# Designing a minibinder against a bacterial hydrogenase maturation protease

The surface covered on this bacterial hydrogenase maturation protease combined a cluster of acidic side chains with leucines and methionines on neighbouring helices. The binder was a 63-residue minibinder. All structures and binding effects described here were computed, and none was measured.

Target sequence: MKRTVVIGVGNEFRGDDGAGRMTARRLTETDLRGVDIFESSGEALSLMQCWADADRVILIDASSTGLPPGTVQRFDASQHPLPSRLFHTSTHAFSVAEAIEMARSLTALPPTVIVFGIEGANFDHGTGLTPEAEGGVSKALQHILTELS

Starting binder: MSKEKLEALRKAVAERFGPQALLRSPAQPDPDNPGRPVFIADDGRKWPISEFTAEVKRIAAAL

Predicted complex (target, then binder):
Amino acid sequence: MKRTVVIGVGNEFRGDDGAGRMTARRLTETDLRGVDIFESSGEALSLMQCWADADRVILIDASSTGLPPGTVQRFDASQHPLPSRLFHTSTHAFSVAEAIEMARSLTALPPTVIVFGIEGANFDHGTGLTPEAEGGVSKALQHILTELS
Amino acid sequence: MSKEKLEALRKAVAERFGPQALLRSPAQPDPDNPGRPVFIADDGRKWPISEFTAEVKRIAAAL
């Protein structure tokens, strides 16, 4: 039986960087079977513990790519690295893309890795999600439910 | 890799580099080479990200 892990990634105290975590929380409120759901800060070794022995991992993170806020993109990182600037919440921070490449180099990556990016509008601390990011969470949730069906 | 081995690796990485290595984004801009991200360990040593990754892999192999 194929095992799927879903991980909502982000810092909930930095505005729209909480979008991935919110998506995961809403997914836990659905009646799903055979799916393990976690939240994570995105630290690479902790992610590897969450997805250990999974056949597929679905990661949800905020993105800052210049698209309209609330835009949801799907990336397949199973065989190839993600482009380097897609998923960072600061100009020079490690991103989920870098965590995936560390896991690949340690032979600790599941064979299927899907990443949903939710374009954020505001990453200031203490602000909660913008309406645009809330819309992105709703769209990502629907895409993930379709991915799992 | 087992969850037990991953936890041992996390402890070894924190011991080798300091707890900052376990943050989501331990890399920062190199003030001497902007645009090249580096990890700065507790001892002040700058690690290019490729070297940091190689050292984590070496630690994993030794467990």

At the start, the binder's first helix lay against target Leu45, Met48 and Gln49, and its second against target Met102 and Leu106. Between them, a binder loop carried Arg24 to target Asp17 and Asp61. Each step mutated the working design, meaning the best one so far, and was compared with it.

## Step 1: Leu22Pro

With Leu22Pro, predicted affinity stayed about where it was. This loop leucine had rested against target Glu43, whereas proline only grazed target Leu45. Binder Arg10 and Arg24 lost their salt bridges to target Glu43 and Asp17, respectively, and binder Lys3 came near the target's like-charged Arg3. The contacts do not explain why this cost so little. Leu22 stayed.

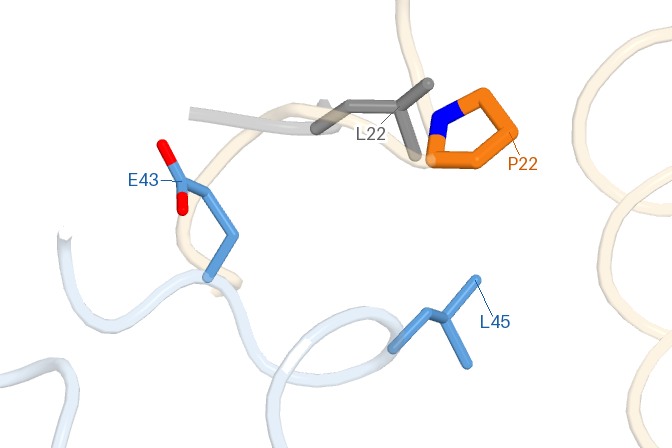
Leu22Pro near target Glu43 and Leu45, with the old side chain gray, the new one orange and target residues blue. Each close-up shows one of several predicted models, with close polar atoms joined by dashes; the text follows the consensus of the predictions, so the two can differ.

## Step 2: Leu6Trp, Arg24Leu, Lys57Tyr

The Leu6Trp, Arg24Leu, Lys57Tyr form was predicted to perform worse than the working design, and could not be placed reliably on the target. Binder Leu6 had touched target Met48 and Gln49, and binder Lys57 target Leu106. Leucine cannot reproduce Arg24's pairing with the aspartates, but the added aromatic bulk may also have hurt. None was kept.

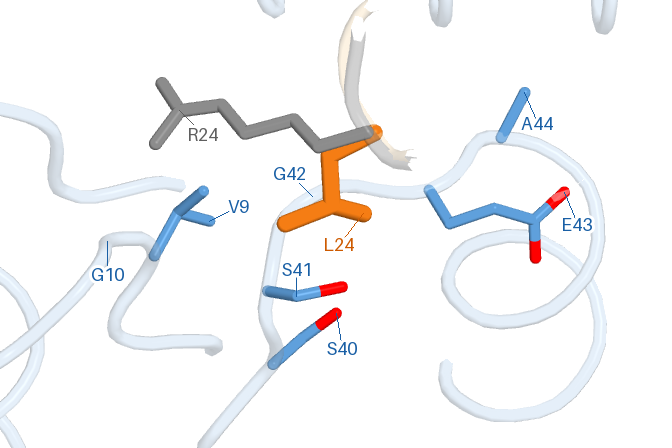
Arg24Leu laid onto the earlier design's pose, near target Ser41, Gly42 and Glu43.

## Step 3: Leu9Ala

The Leu9Ala variant showed reduced predicted binding and was dropped. Leu9, in the first helix, had leaned on target Leu45. No dependable pose emerged, but alanine is probably too short to maintain that hydrophobic contact.

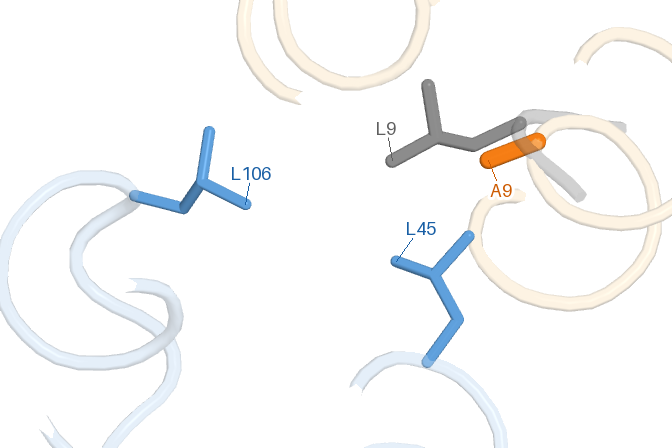
Leu9Ala with target Leu45 and Leu106.

## Step 4: Leu9Asp, Ser25Gln, Phe52Gly

Adding Leu9Asp, Ser25Gln and Phe52Gly made predicted binding much weaker, and left the pose uncertain. The set put a charge where leucine had met target Leu45, replaced a loop serine that hydrogen-bonded to the backbone of target Phe94, and removed a ring from target Met102. Glycine also tends to destabilize helices. Any of these could have contributed, and all were discarded.

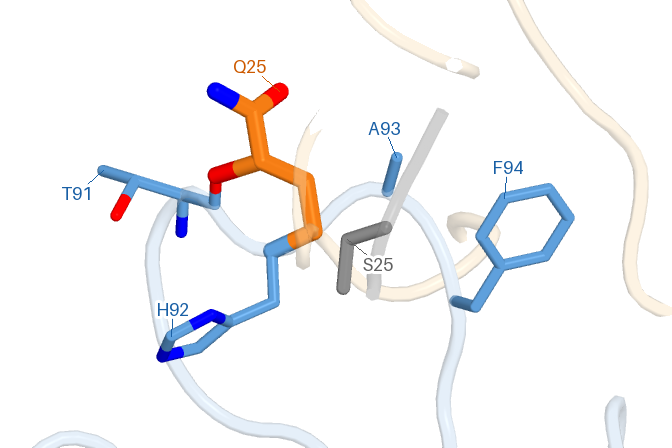
Ser25Gln beside target Thr91, His92, Ala93 and Phe94.

## Step 5: Leu6Ile, Val13Ile

In silico, Leu6Ile with Val13Ile raised affinity greatly. Both sat in the first helix. Ile6 retained leucine's contacts with target Met48 and Gln49 and added Leu45, while position 13 only brushed Leu45 before and after. Binder Met1 now met target Met48 and binder Val56 met target Leu106, although binder Leu22 left target Glu43.

A snugger hydrophobic fit is a reasonable inference, but neither mutation was tested alone. This became the working design.

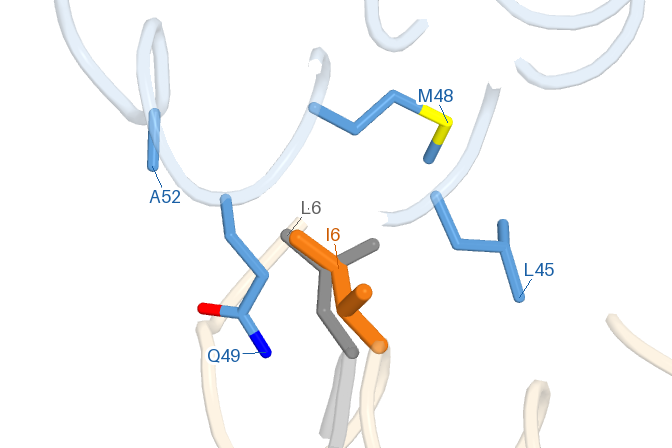
Leu6Ile among target Leu45, Met48, Gln49 and Ala52.

## Step 6: Met1Leu, Arg24His

Met1Leu with Arg24His made for a much worse predicted binder. The pose shifted, with binder residue 1 moving from target Met48 to Leu106 and Ala108. Arg24 had paired with target Asp17 and Asp61 and hydrogen-bonded to Ser95 and the Ser41 backbone. His24 merely skimmed target His92, Ala93 and Phe94. Being shorter and mostly uncharged, histidine probably could not anchor the loop. The pair was dropped.

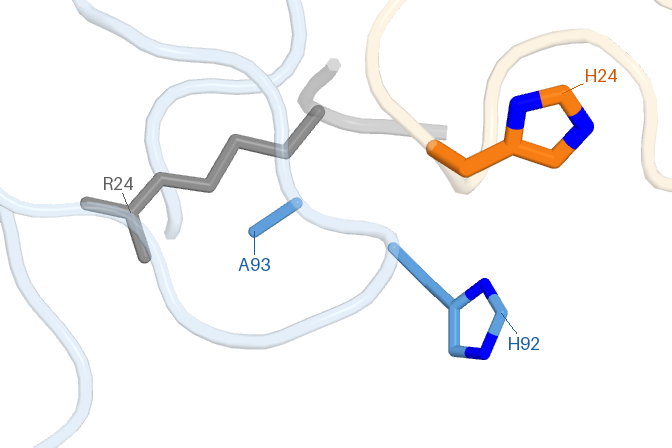
Arg24His near target His92 and Ala93, with the old binder laid onto the new pose.

## Step 7: Arg24Trp, Val56Thr, Lys57Arg

With Arg24Trp, Val56Thr and Lys57Arg, predicted affinity fell sharply and no trustworthy pose remained. Tryptophan offered the target's aspartates no positive charge, and threonine put a hydroxyl where valine had met target Met102 and Leu106. Binder Lys57 had been only at the fringe. Losing Arg24 was again a plausible cause, though not an isolated one. The working design stood.

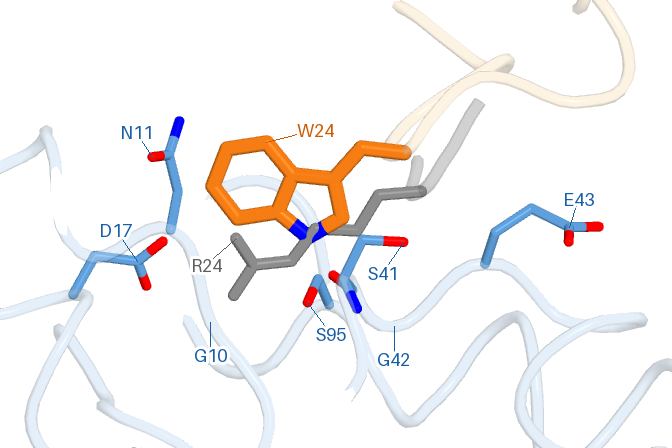
Arg24Trp laid onto the earlier design's pose, near target Asp17, Ser41, Glu43 and Ser95.

## Step 8: Lys57Pro, Ala60Val

The Lys57Pro, Ala60Val form performed far worse than the working design in the prediction, and its placement was unreliable. Both original residues had only lightly touched target Leu106, so lost contacts explain little. Proline may have broken the second helix, which also carried Phe52 and Val56. Neither mutation was kept.

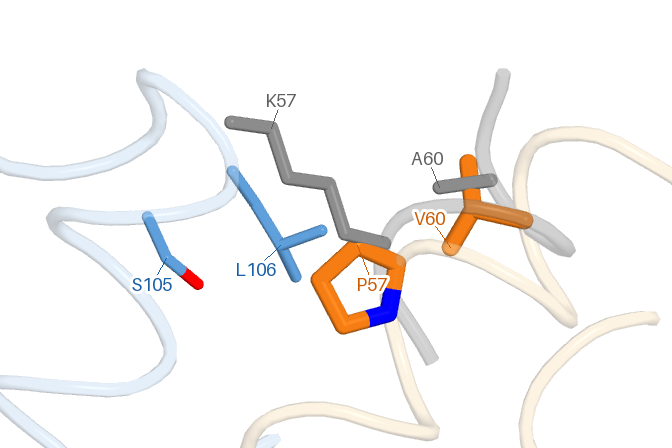
Lys57Pro and Ala60Val beside target Ser105 and Leu106.

## Step 9: Lys3Ala, Ile6Arg

The Lys3Ala, Ile6Arg variant showed greatly reduced predicted binding, with no convincing pose. Binder Lys3 had rested on target Ala52, and Ile6 on target Leu45, Met48 and Gln49. A long, charged side chain probably suited that largely nonpolar patch badly, although shortening Lys3 may have contributed. Both were rejected.

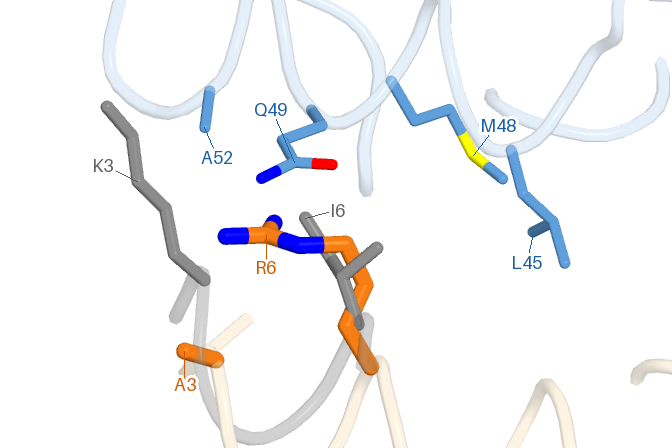
Ile6Arg and Lys3Ala with target Leu45, Met48, Gln49 and Ala52.

## Step 10: Arg10Trp

Adding Arg10Trp made predicted binding much weaker. From the first helix, arginine had lain along target Leu45 and formed a salt bridge with target Glu43. The variant gave no reliable pose, but a rigid, neutral ring presumably could not substitute for a flexible chain with a charged tip. Arg10 stayed.

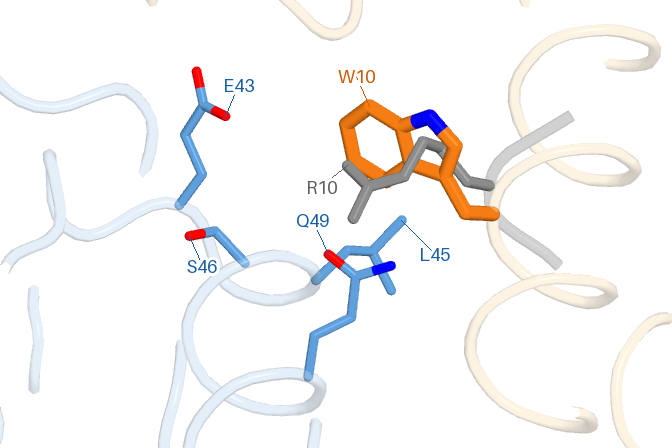
Arg10Trp with target Glu43, Leu45, Ser46 and Gln49.

## Step 11: Val56Phe

In silico, Val56Phe lowered affinity. Phenylalanine in the second helix kept valine's contacts with target Met102 and Leu106 and also reached Leu45, so the contacts alone do not explain the loss. The ring may have crowded a space better suited to valine, which was retained.

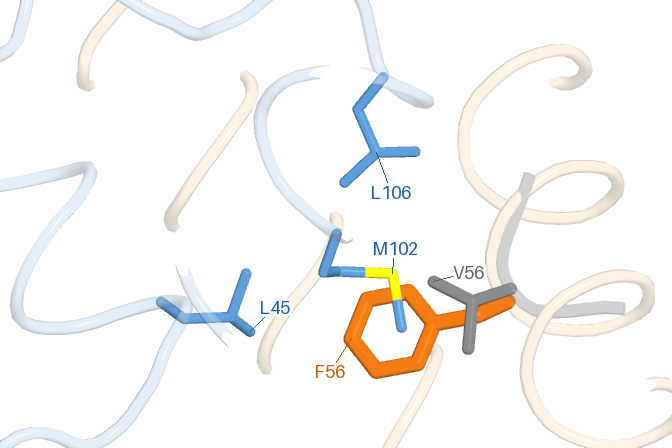
Val56Phe among target Leu45, Met102 and Leu106.

## Step 12: Arg10Asn

Arg10Asn made for a far worse predicted binder, without a dependable pose. Asparagine is polar but short and neutral, so it probably neither covered target Leu45 nor complemented target Glu43. Tryptophan's bulk was therefore unlikely to be the whole problem at this position. The mutation was dropped.

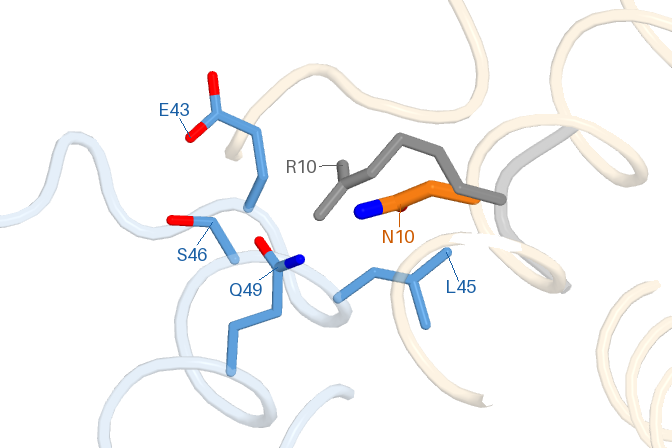
Arg10Asn with target Glu43, Leu45, Ser46 and Gln49.

## Step 13: Ile6Thr, Arg10Asn

With Ile6Thr and Arg10Asn, predicted affinity dropped steeply, and the pose was again unresolved. Threonine offered less hydrophobic surface than isoleucine to target Leu45 and Met48. However, Arg10Asn had already caused a large loss alone, so this says little about position 6. Neither was carried forward.

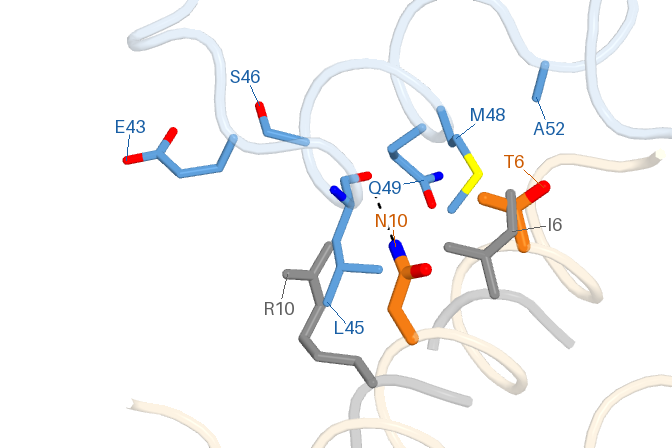
Ile6Thr and Arg10Asn near target Glu43, Leu45, Met48 and Gln49.

## Step 14: Arg10Ile

The Arg10Ile form was predicted to perform far worse than the working design and could not be positioned with confidence. Isoleucine might suit target Leu45 chemically, but it lacks arginine's reach and its charge beside target Glu43. Hydrophobicity alone apparently was not enough, and Arg10 remained.

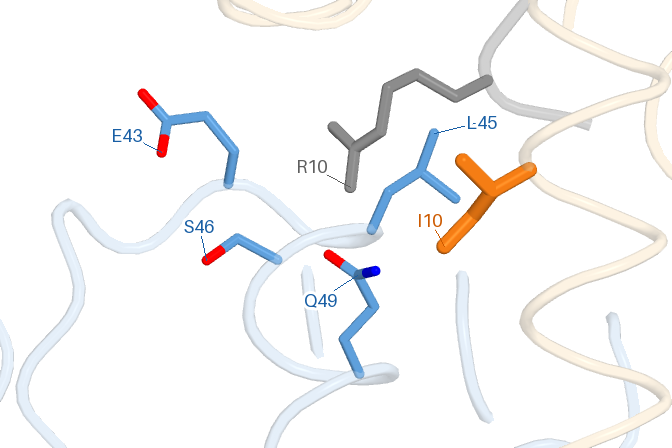
Arg10Ile with target Glu43, Leu45, Ser46 and Gln49.

## Step 15: Leu23Lys, Ala27Phe, Ile49Arg

The Leu23Lys, Ala27Phe, Ile49Arg variant showed improved predicted binding. On the binder's first strand, Phe27 lay against target Glu98, which alanine had hardly reached. In the second helix, Arg49 formed a salt bridge with that glutamate, where isoleucine had made no stable contact. Loop position 23 still only grazed target Glu43, and binder Lys57 settled against target Ser105.

Better coverage of Glu98 may have helped, but the credit could not be divided. All three entered the working design.

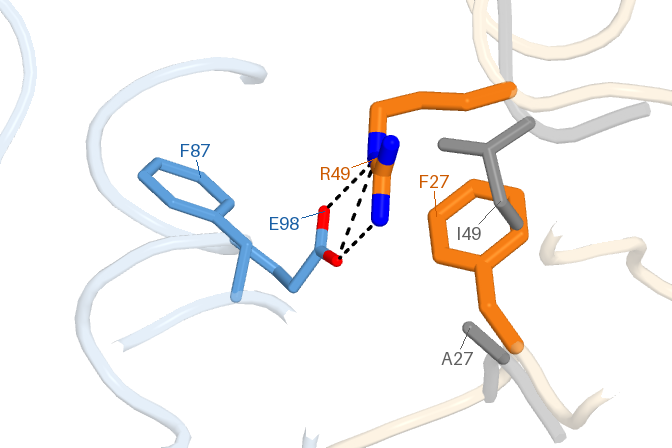
Ala27Phe and Ile49Arg with target Phe87 and Glu98.

## Step 16: Arg49Gln

Adding Arg49Gln made essentially no difference to predicted binding. Glutamine gave up the salt bridge to target Glu98 and found no lasting contact in its place. That bridge therefore seemed dispensable, suggesting that it was not the main source of the previous gain. The working design kept Arg49.

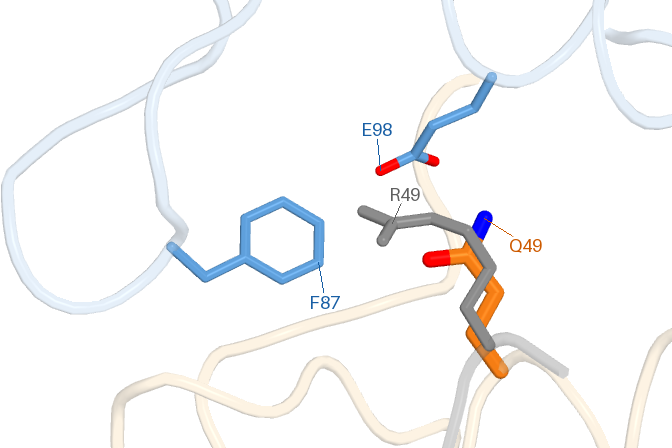
Arg49Gln with target Phe87 and Glu98.

## Step 17: Arg10Gln, Arg49Leu, Phe52Leu

In silico, Arg10Gln, Arg49Leu and Phe52Leu together lowered affinity greatly. Gln10 still lay on target Leu45, which by now was Arg10's only listed partner. Leu49 traded the salt bridge for packing against target Phe94 and Glu98. Leu52 lost phenylalanine's hold on target Met102, and binder Met1 left target Met48.

Since position 49 had tolerated losing its charge, positions 10 and 52 were the likelier causes. The set was discarded.

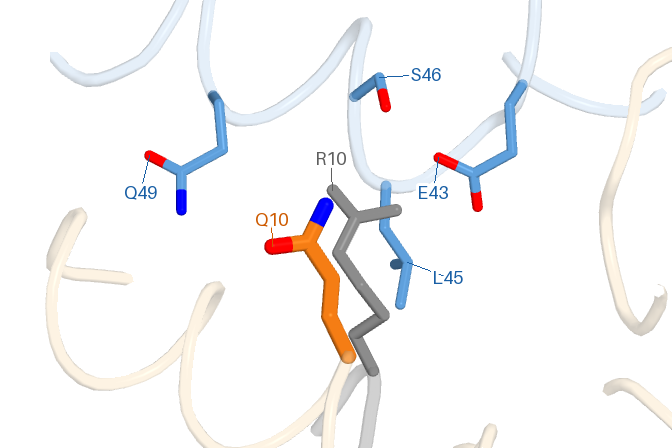
Arg10Gln with target Glu43, Leu45, Ser46 and Gln49.

## Step 18: Thr53Arg

Thr53Arg made for a better predicted binder. In the second helix, threonine had only brushed target Met102 and Ser105. Arginine formed a salt bridge with target Glu98 and lay against Glu101 and Met102, while binder Lys57 slipped off target Ser105. Its long chain and positive tip probably suited this mix of methionine and glutamates. The mutation was kept.

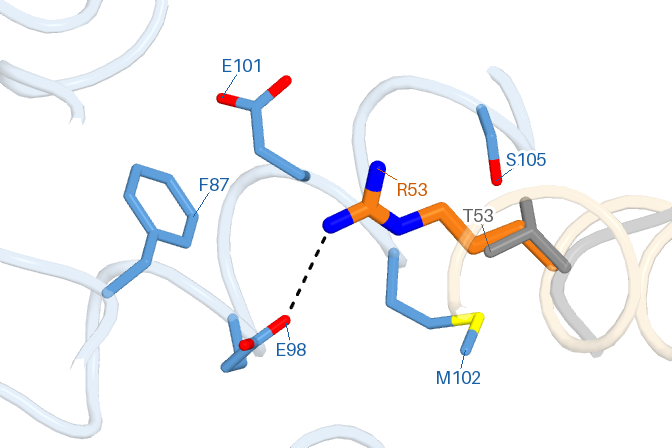
Thr53Arg with target Phe87, Glu98, Glu101, Met102 and Ser105.

## What the predictions favor

The best design came from step 18 and carried Leu6Ile, Val13Ile, Leu23Lys, Ala27Phe, Ile49Arg and Thr53Arg. It was predicted to bind far better than the starting binder, with a confidently modelled interface.

Final binder: MSKEKIEALRKAIAERFGPQALKRSPFQPDPDNPGRPVFIADDGRKWPRSEFRAEVKRIAAAL

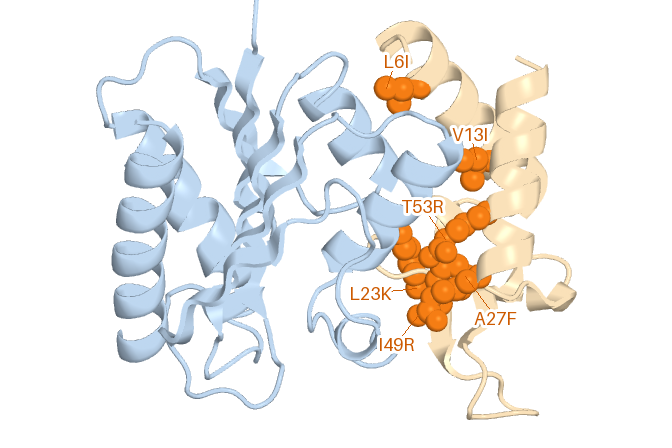
The final complex, with the target pale blue, the binder pale orange and side chains that differ from the start as orange spheres.

Against target Leu45 and Met48, the predictions favor medium-sized hydrophobic side chains: binder Ile6, introduced with Ile13, and Leu9. Against target Met102 and Leu106, they favor a compact Val56 beside Phe52, although Phe52 was never changed alone.

They also favor arginine at binder positions 24, 10 and 53. Arg24 served target Asp17 and Asp61, and every variant lacking it fared worse, though each carried other mutations. Arg10 tolerated none of the replacements tried, even though its bridge to target Glu43 was absent from the final model. Arg53 combined packing with a bridge to target Glu98, next to Phe27, while the charge at binder position 49 appeared optional.

On these predictions, a binder should avoid replacing Arg10 or Arg24, shrinking Leu9 or putting a bulky ring at position 56. With less certainty, it should also avoid charges at positions 6 and 9, and proline or glycine in the second helix.